The target was phospholipase D from Piscirickettsia.

Target sequence: MRFFLFSLLLAIFTMSTSSSISAAGVFRQAPYQVCFTPGGQCTSLIVKAINKAKASIRVQAYSFTSWPIANALIKAQQRGAKVELLLDKSNFRKRYRIIQALKSNKIRLLIDAKPAIAHNKVIIIDDNMVITGSFNFTYSAQKRNAENVLIIKDKKLADLYIKNYNKRRRVSK

Starting minibinder sequence: MSEETPEEREKRFEELKKFVRERFGPEEAEEVIAALRKAMEKNDLSVDELFQAADYAAKNGNLKFFALLEKNPEAALLEIGKQ

Here is the predicted structure of the unmutated complex.
Amino acid sequence: MRFFLFSLLLAIFTMSTSSSISAAGVFRQAPYQVCFTPGGQCTSLIVKAINKAKASIRVQAYSFTSWPIANALIKAQQRGAKVELLLDKSNFRKRYRIIQALKSNKIRLLIDAKPAIAHNKVIIIDDNMVITGSFNFTYSAQKRNAENVLIIKDKKLADLYIKNYNKRRRVSK
Amino acid sequence: MSEETPEEREKRFEELKKFVRERFGPEEAEEVIAALRKAMEKNDLSVDELFQAADYAAKNGNLKFFALLEKNPEAALLEIGKQ
Repeated sequence: MRFFLFSLLLAIFTMSTSSSISAAGVFRQAPYQVCFTPGGQCTSLIVKAINKAKASIRVQAYSFTSWPIANALIKAQQRGAKVELLLDKSNFRKRYRIIQALKSNKIRLLIDAKPAIAHNKVIIIDDNMVITGSFNFTYSAQKRNAENVLIIKDKKLADLYIKNYNKRRRVSK
Repeated sequence: MSEETPEEREKRFEELKKFVRERFGPEEAEEVIAALRKAMEKNDLSVDELFQAADYAAKNGNLKFFALLEKNPEAALLEIGKQ
């Protein structure tokens, strides 16, 4: 009886790790917005979503140099939302003023340095909204590049993104 | 990943000069370029921050903004975020 319970626990563990890598689902009624550059005002769209945040904002970013987005995050923190960023190590090689502004406003920053590059461009708001796409949080993404932004309000999707966020966070410093 | 070399930084600054010359009148553009370099060197601003500052100032017609960028870069950069 004791050996059978041990074998069952091992099987449960392996199934759990498999489900966290990839997933599929069906949206039922998930509001979404899309934005494309050049032409679209995608920084403004992202800022508007951040301004509506009430409880939490999780950011995964490669390049983070956009002052409009940083200032929106600072204001959200000042309103009492819990703001945290997992950033690629390249944001810390020079003492960028934007990093100091975020730290000075008590926003938690972690470095995701284990992969060759931390290349996500993701914002998860209030555990129910996901912002994703190709758009680095930079001036160039808005003004110089061809980019896409997708914003989807769906709790099940946000939960999947949070699981991955937490996986990256666990190995970040 | 290697740090940006001084040569790479100057190449990016040349791109900024072209951007400014396209957005401002000829005499104003050279004054803006000189002010941007002065602010960059005094406050260790990145070329990316200078692009954001120049774009903001062009949209708002605010040439006095570059004096603020030099004197109080934190306040200037936060002002960009209010647009």

Nothing was measured in the laboratory: all structures were predicted, and each edit's effect was judged from the computed interface.

The L78H variant, edited in helix 5, was predicted to bind worse than the starting design, which served as the first reference. L78 had formed a backbone hydrogen bond with target N71. Histidine retains that backbone, and the variant could not be placed reliably on the target, so the cause remained unclear.

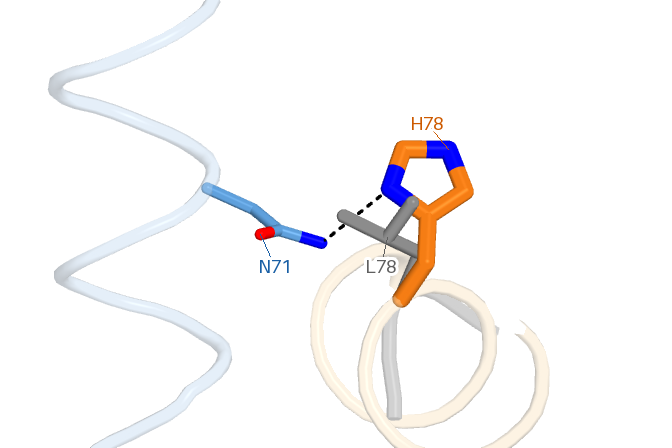
L78H beside target N71, with the old side chain gray, the new one orange and the target residue blue. Each close-up shows one of several predicted models, with close polar atoms joined by dashes; some don't hold up in repeat predictions, and the text doesn't count them.

D55G, in helix 3, appeared to leave predicted affinity lower. D55 had rested against target Y139. No dependable binding arrangement emerged, but glycine removes the side chain and tends to destabilize helices, and either effect could have contributed.

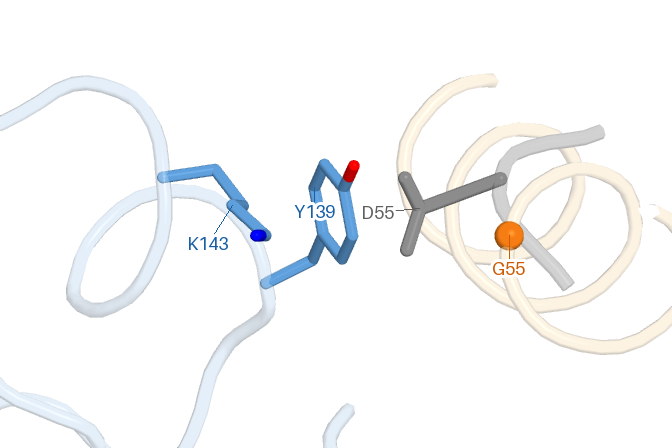
D55G with target Y139 and K143.

Introducing L77K into helix 5 of the reference loosened its modelled grip. L77 had lain against target W67, whose broad aromatic ring plausibly suits leucine better than a charged lysine. The variant's position was too uncertain to assign new contacts.

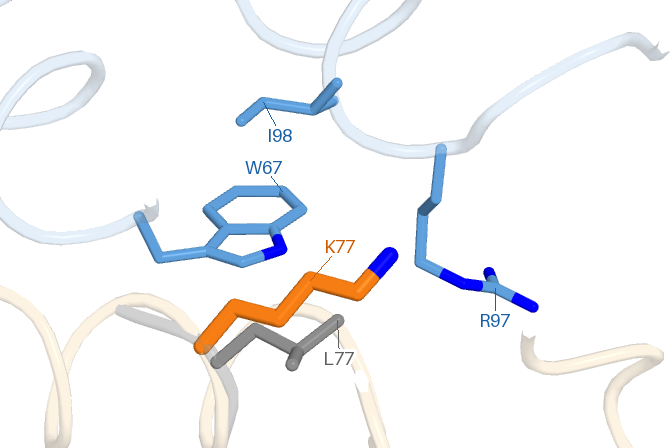
L77K overlaid on the earlier pose, with target W67, R97 and I98.

The E74M variant, also edited in helix 5, looked like a far better binder in the prediction and became the reference. E74 had formed a salt bridge with target R97, whereas M74 packed against target W67, R97 and A101. Salt bridges also appeared from binder E49 to target R97 and from binder D55 to target K143. Flexible, nonpolar methionine probably covered this patch better, while another acid took over the charge pairing.

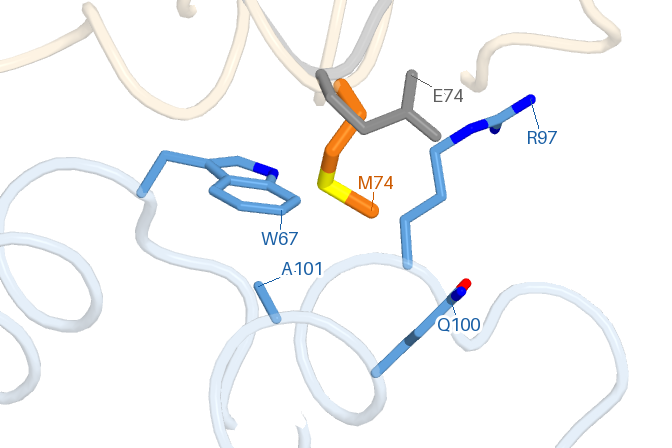
E74M among target W67, R97, Q100 and A101.

The loop edit S46L left computed affinity far lower. S46 had no persistent target contact, and the variant had no reliable placement, so contacts did not explain the loss. A small polar residue may help shape the turn into helix 3.

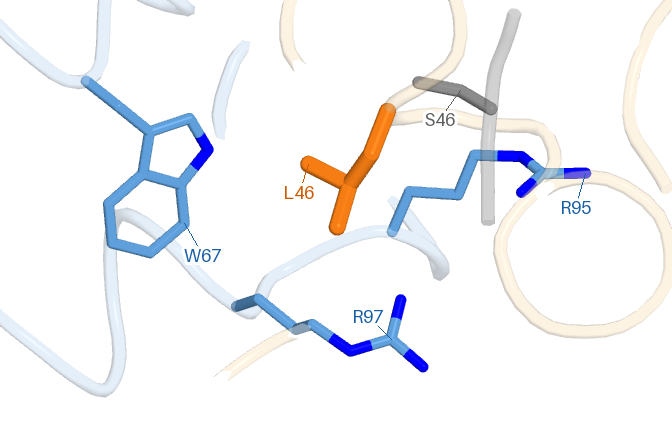
S46L overlaid on the earlier pose, with target W67, R95 and R97.

Grafting Q52H/E79Q onto the reference weakened its predicted hold. In helix 3, Q52 had hydrogen-bonded to the backbone of target T65 and W67. H52 kept only the bond to T65, while packing against target S66, W67, P68 and Y139. Binder position 79, in helix 5, grazed target N71 before and after. The effects of the two edits could not be separated.

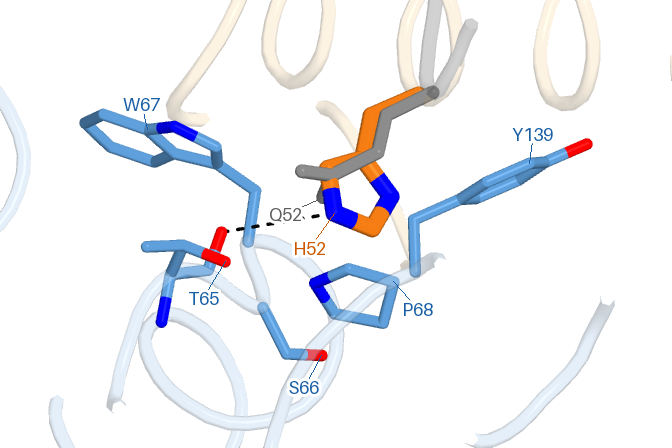
Q52H with target T65, S66, W67, P68 and Y139.

The R9Y design, edited in helix 1, was predicted to be a poorer binder than the reference. Neither arginine nor tyrosine engaged the target consistently here, so the contacts offered no explanation.

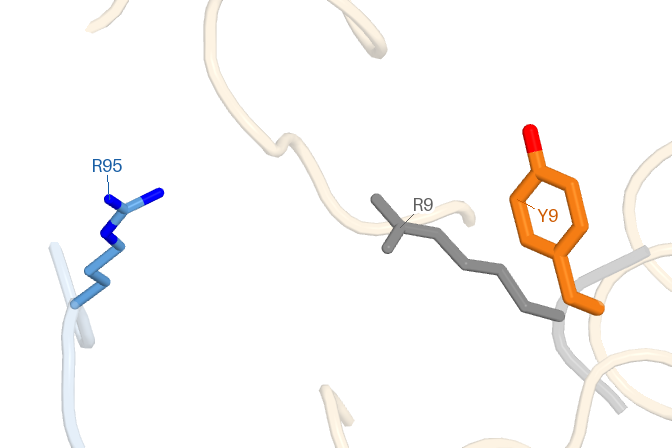
R9Y with target R95.

R12Y/G61N seemed to raise predicted affinity, and both edits were carried forward. In helix 1, R12 had sat near the likewise positive target R144, whereas Y12 lightly touched target S140 and R144. Binder loop position 61 had no lasting target contact in either form. Relief of charge repulsion was a plausible cause, although neither edit was tested alone.

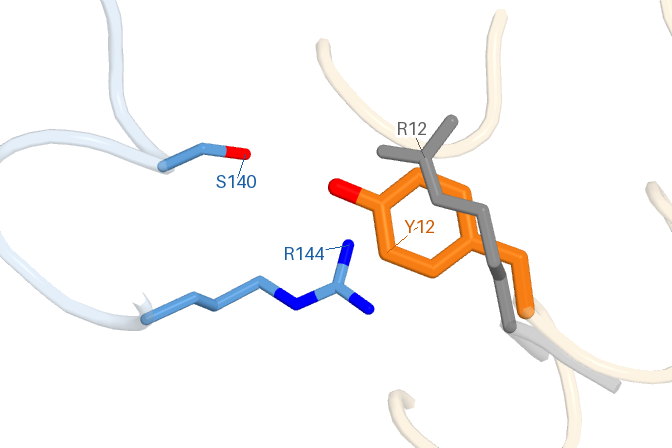
R12Y with target S140 and R144.

Adding Q52L/E79T to the reference greatly loosened its modelled grip. L52 packed against target W67, P68 and Y139, but its nonpolar side chain could not replace glutamine's hydrogen bonds to the target backbone. T79 lost the glancing contact with target N71, and a salt bridge from binder D44 to target R95 disappeared. Lost polarity at position 52 may have mattered, but the paired edit left this uncertain.

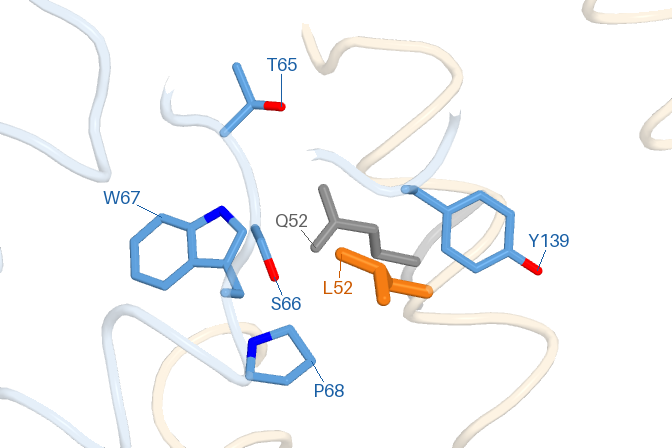
Q52L with target T65, S66, W67, P68 and Y139.

The Q52S variant was predicted to bind far worse than the reference. S52 still met target Y139 but lost the bonds to the backbone of target T65 and W67, along with the packing against W67. New contacts from binder D48 to target T138 and Y139 did not compensate. Serine, though polar, was probably too short to span this site.

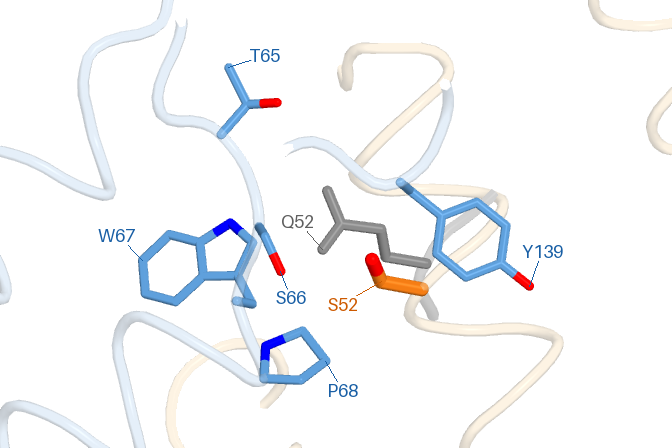
Q52S with target T65, S66, W67, P68 and Y139.

E49I, in helix 3, left expected affinity much lower. E49 had formed a salt bridge with target R97, whereas I49 only brushed target T65 and W67. The bridges from binder D44 to target R95 and from binder D55 to target K143 also vanished, suggesting a wider disturbance of charge pairing across this basic surface.

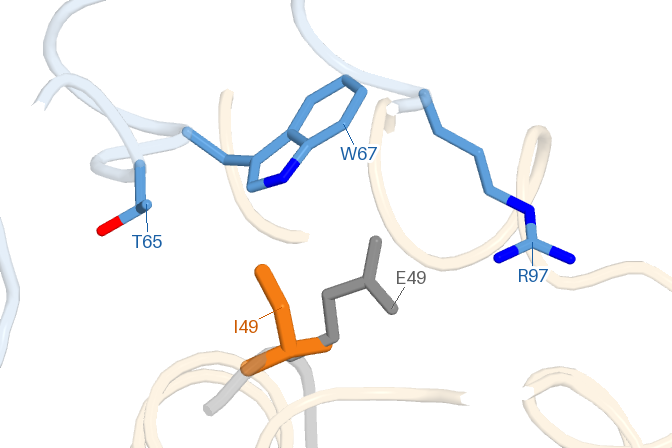
E49I with target T65, W67 and R97.

Placing D55Q in the reference sharply weakened its computed hold. D55 had packed against target Y139 and paired with target K143, but Q55 made only marginal contact with either. Together with the glycine result, this suggested that a short, negatively charged side chain suited the position.

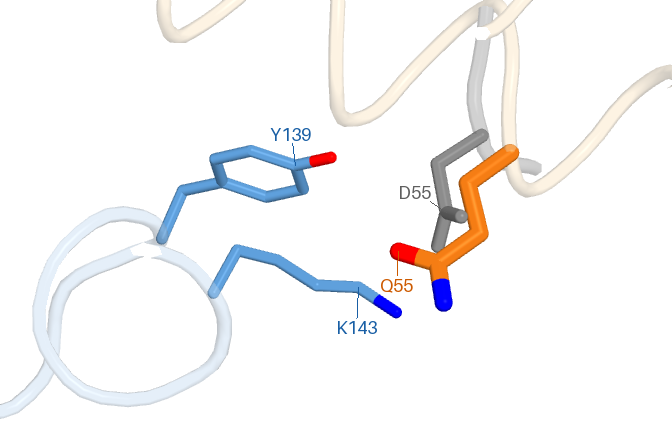
D55Q with target Y139 and K143.

The A39L variant, edited in helix 2, was modelled as a better binder and became the reference. Neither residue made sustained contact with the target. Elsewhere, binder Y12 settled against target S140, and binder D48 gained packing with target T65 and a hydrogen bond to the backbone of target Y139, while binder E49 lost its bridge to target R97. The larger leucine may have acted indirectly, by adjusting the binder's internal packing.

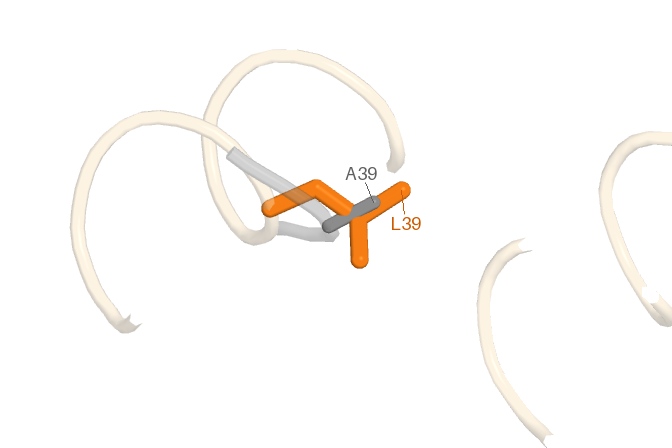
A39L, with the old binder overlaid on the new pose and no target residue near enough to draw.

E49R/G81D appeared to leave predicted affinity far lower. In the reference, E49 hydrogen-bonded to target W67, and G81, in helix 5, made a backbone hydrogen bond with target N71. The variant could not be positioned with confidence. Arginine may have been repelled by target R97, or aspartate may have crowded the helix end, but neither edit was isolated.

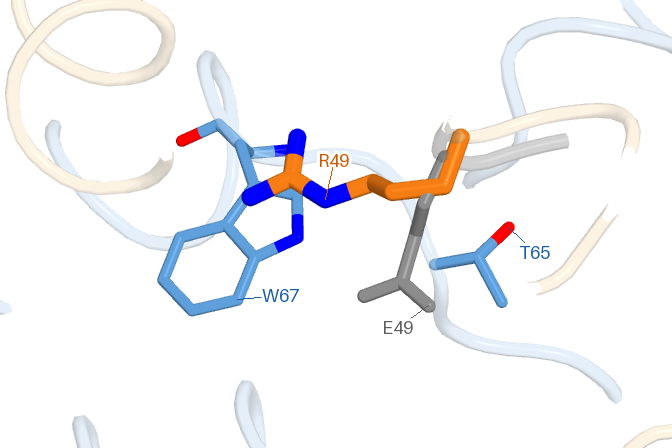
E49R overlaid on the earlier pose, with target T65 and W67.

Introducing F51Y into helix 3 greatly loosened the reference's predicted grip. Y51 kept phenylalanine's contact with target Y139 and also reached target R144, while binder Y12 lost its packing against target S140. These changes did not readily explain so large a loss, though the added hydroxyl may have been costly to bury.

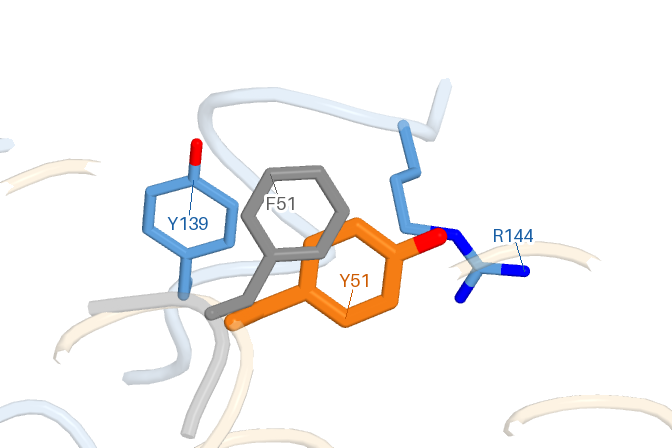
F51Y with target Y139 and R144.

The D44G loop variant looked like a far worse binder in the prediction. D44 had formed a salt bridge with target R97 in this reference, whereas G44 merely skimmed target K94 and R95. Removing an acid beside this positive target loop probably cost attraction, and glycine may also have made the binder's loop more mobile.

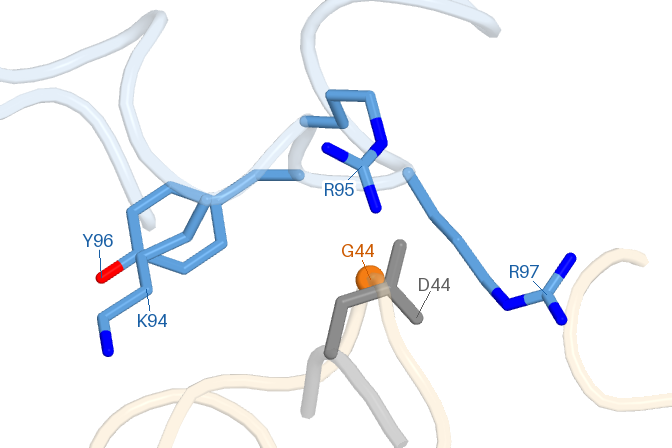
D44G with target K94, R95, Y96 and R97.

Q52H alone seemed to leave computed affinity about where it was, and it was not retained. H52 packed against target P68 and Y139 without glutamine's hydrogen bonds to the target backbone, while binder N43 gained contact with target K94 and binder D44 formed a backbone bond with target R97. Glutamine's bonds therefore appeared replaceable when other contacts compensated. Because the reference had changed, the earlier Q52H/E79Q loss could not be assigned to E79Q.

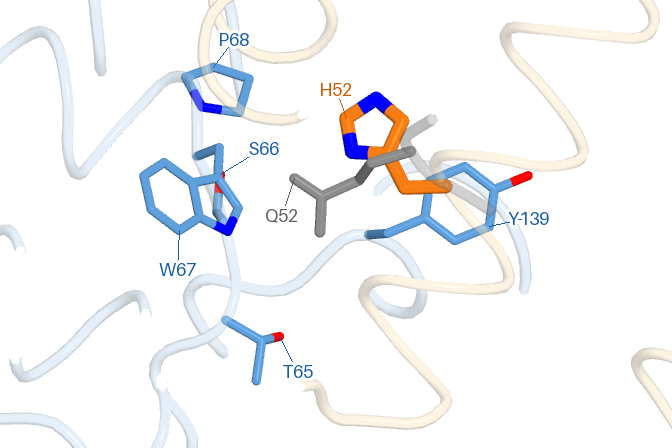
Q52H with target T65, S66, W67, P68 and Y139.

Grafting L78Y onto the reference left its modelled grip essentially unchanged, and leucine was kept. L78 had packed against target W67, whereas Y78 only grazed target W67 and N71. New hydrogen bonds from binder N43 to target K94, and between the backbones of binder D44 and target R97, may have offset the reduced packing.

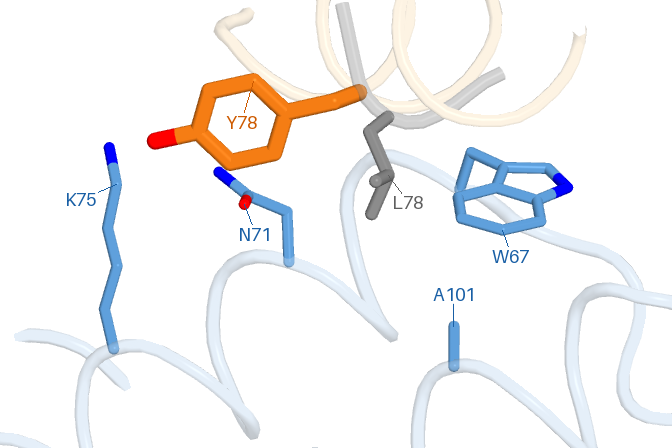
L78Y with target W67, N71, K75 and A101.

The best design overall carried R12Y/A39L/G61N/E74M. Its interface was modelled with confidence, and it was predicted to bind far better than the starting design.

Final sequence: MSEETPEEREKYFEELKKFVRERFGPEEAEEVIAALRKLMEKNDLSVDELFQAADYAAKNNNLKFFALLEKNPMAALLEIGKQ

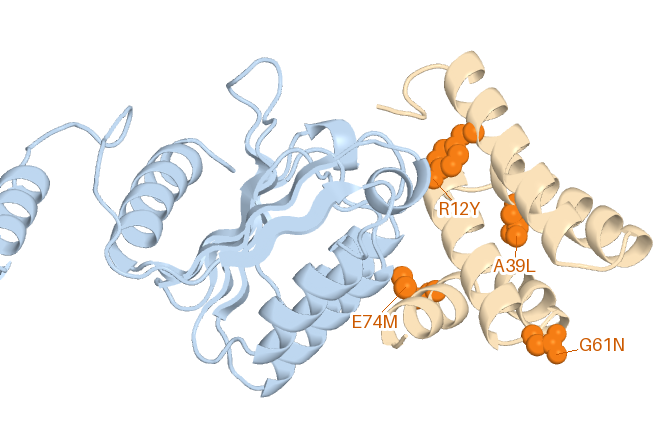
The final complex, with the target pale blue, the binder pale orange and the side chains that differ from the start as orange spheres.

Overall, the predictions favored a binder that covered target W67 and Y139 and placed acids beside the surrounding positive residues. Around target W67 and R97, they favored nonpolar M74 and L77 in binder helix 5, with leucine or tyrosine at position 78. Around target Y139, they favored F51 and D55 in helix 3. Binder position 52 suited a polar side chain with enough reach, either glutamine or, in the final background, histidine. Acids were preferred at binder positions 44 and 49, although the gain from E74M suggested that packing could outweigh an individual salt bridge. Binder D48, against target T65 and T138 to S140, and binder E15, paired with target R144, also carried the interface but were never edited.

The predictions further favored L39 away from the interface, and Y12 together with N61, a pairing that removed a positive charge near target R144. They argued against removing the acids at binder positions 44, 49 and 55, shortening Q52 to serine, adding a hydroxyl to F51, or placing lysine at 77 or histidine at 78. They also disfavored S46L and R9Y, so binder positions without persistent target contacts could not be assumed free to change.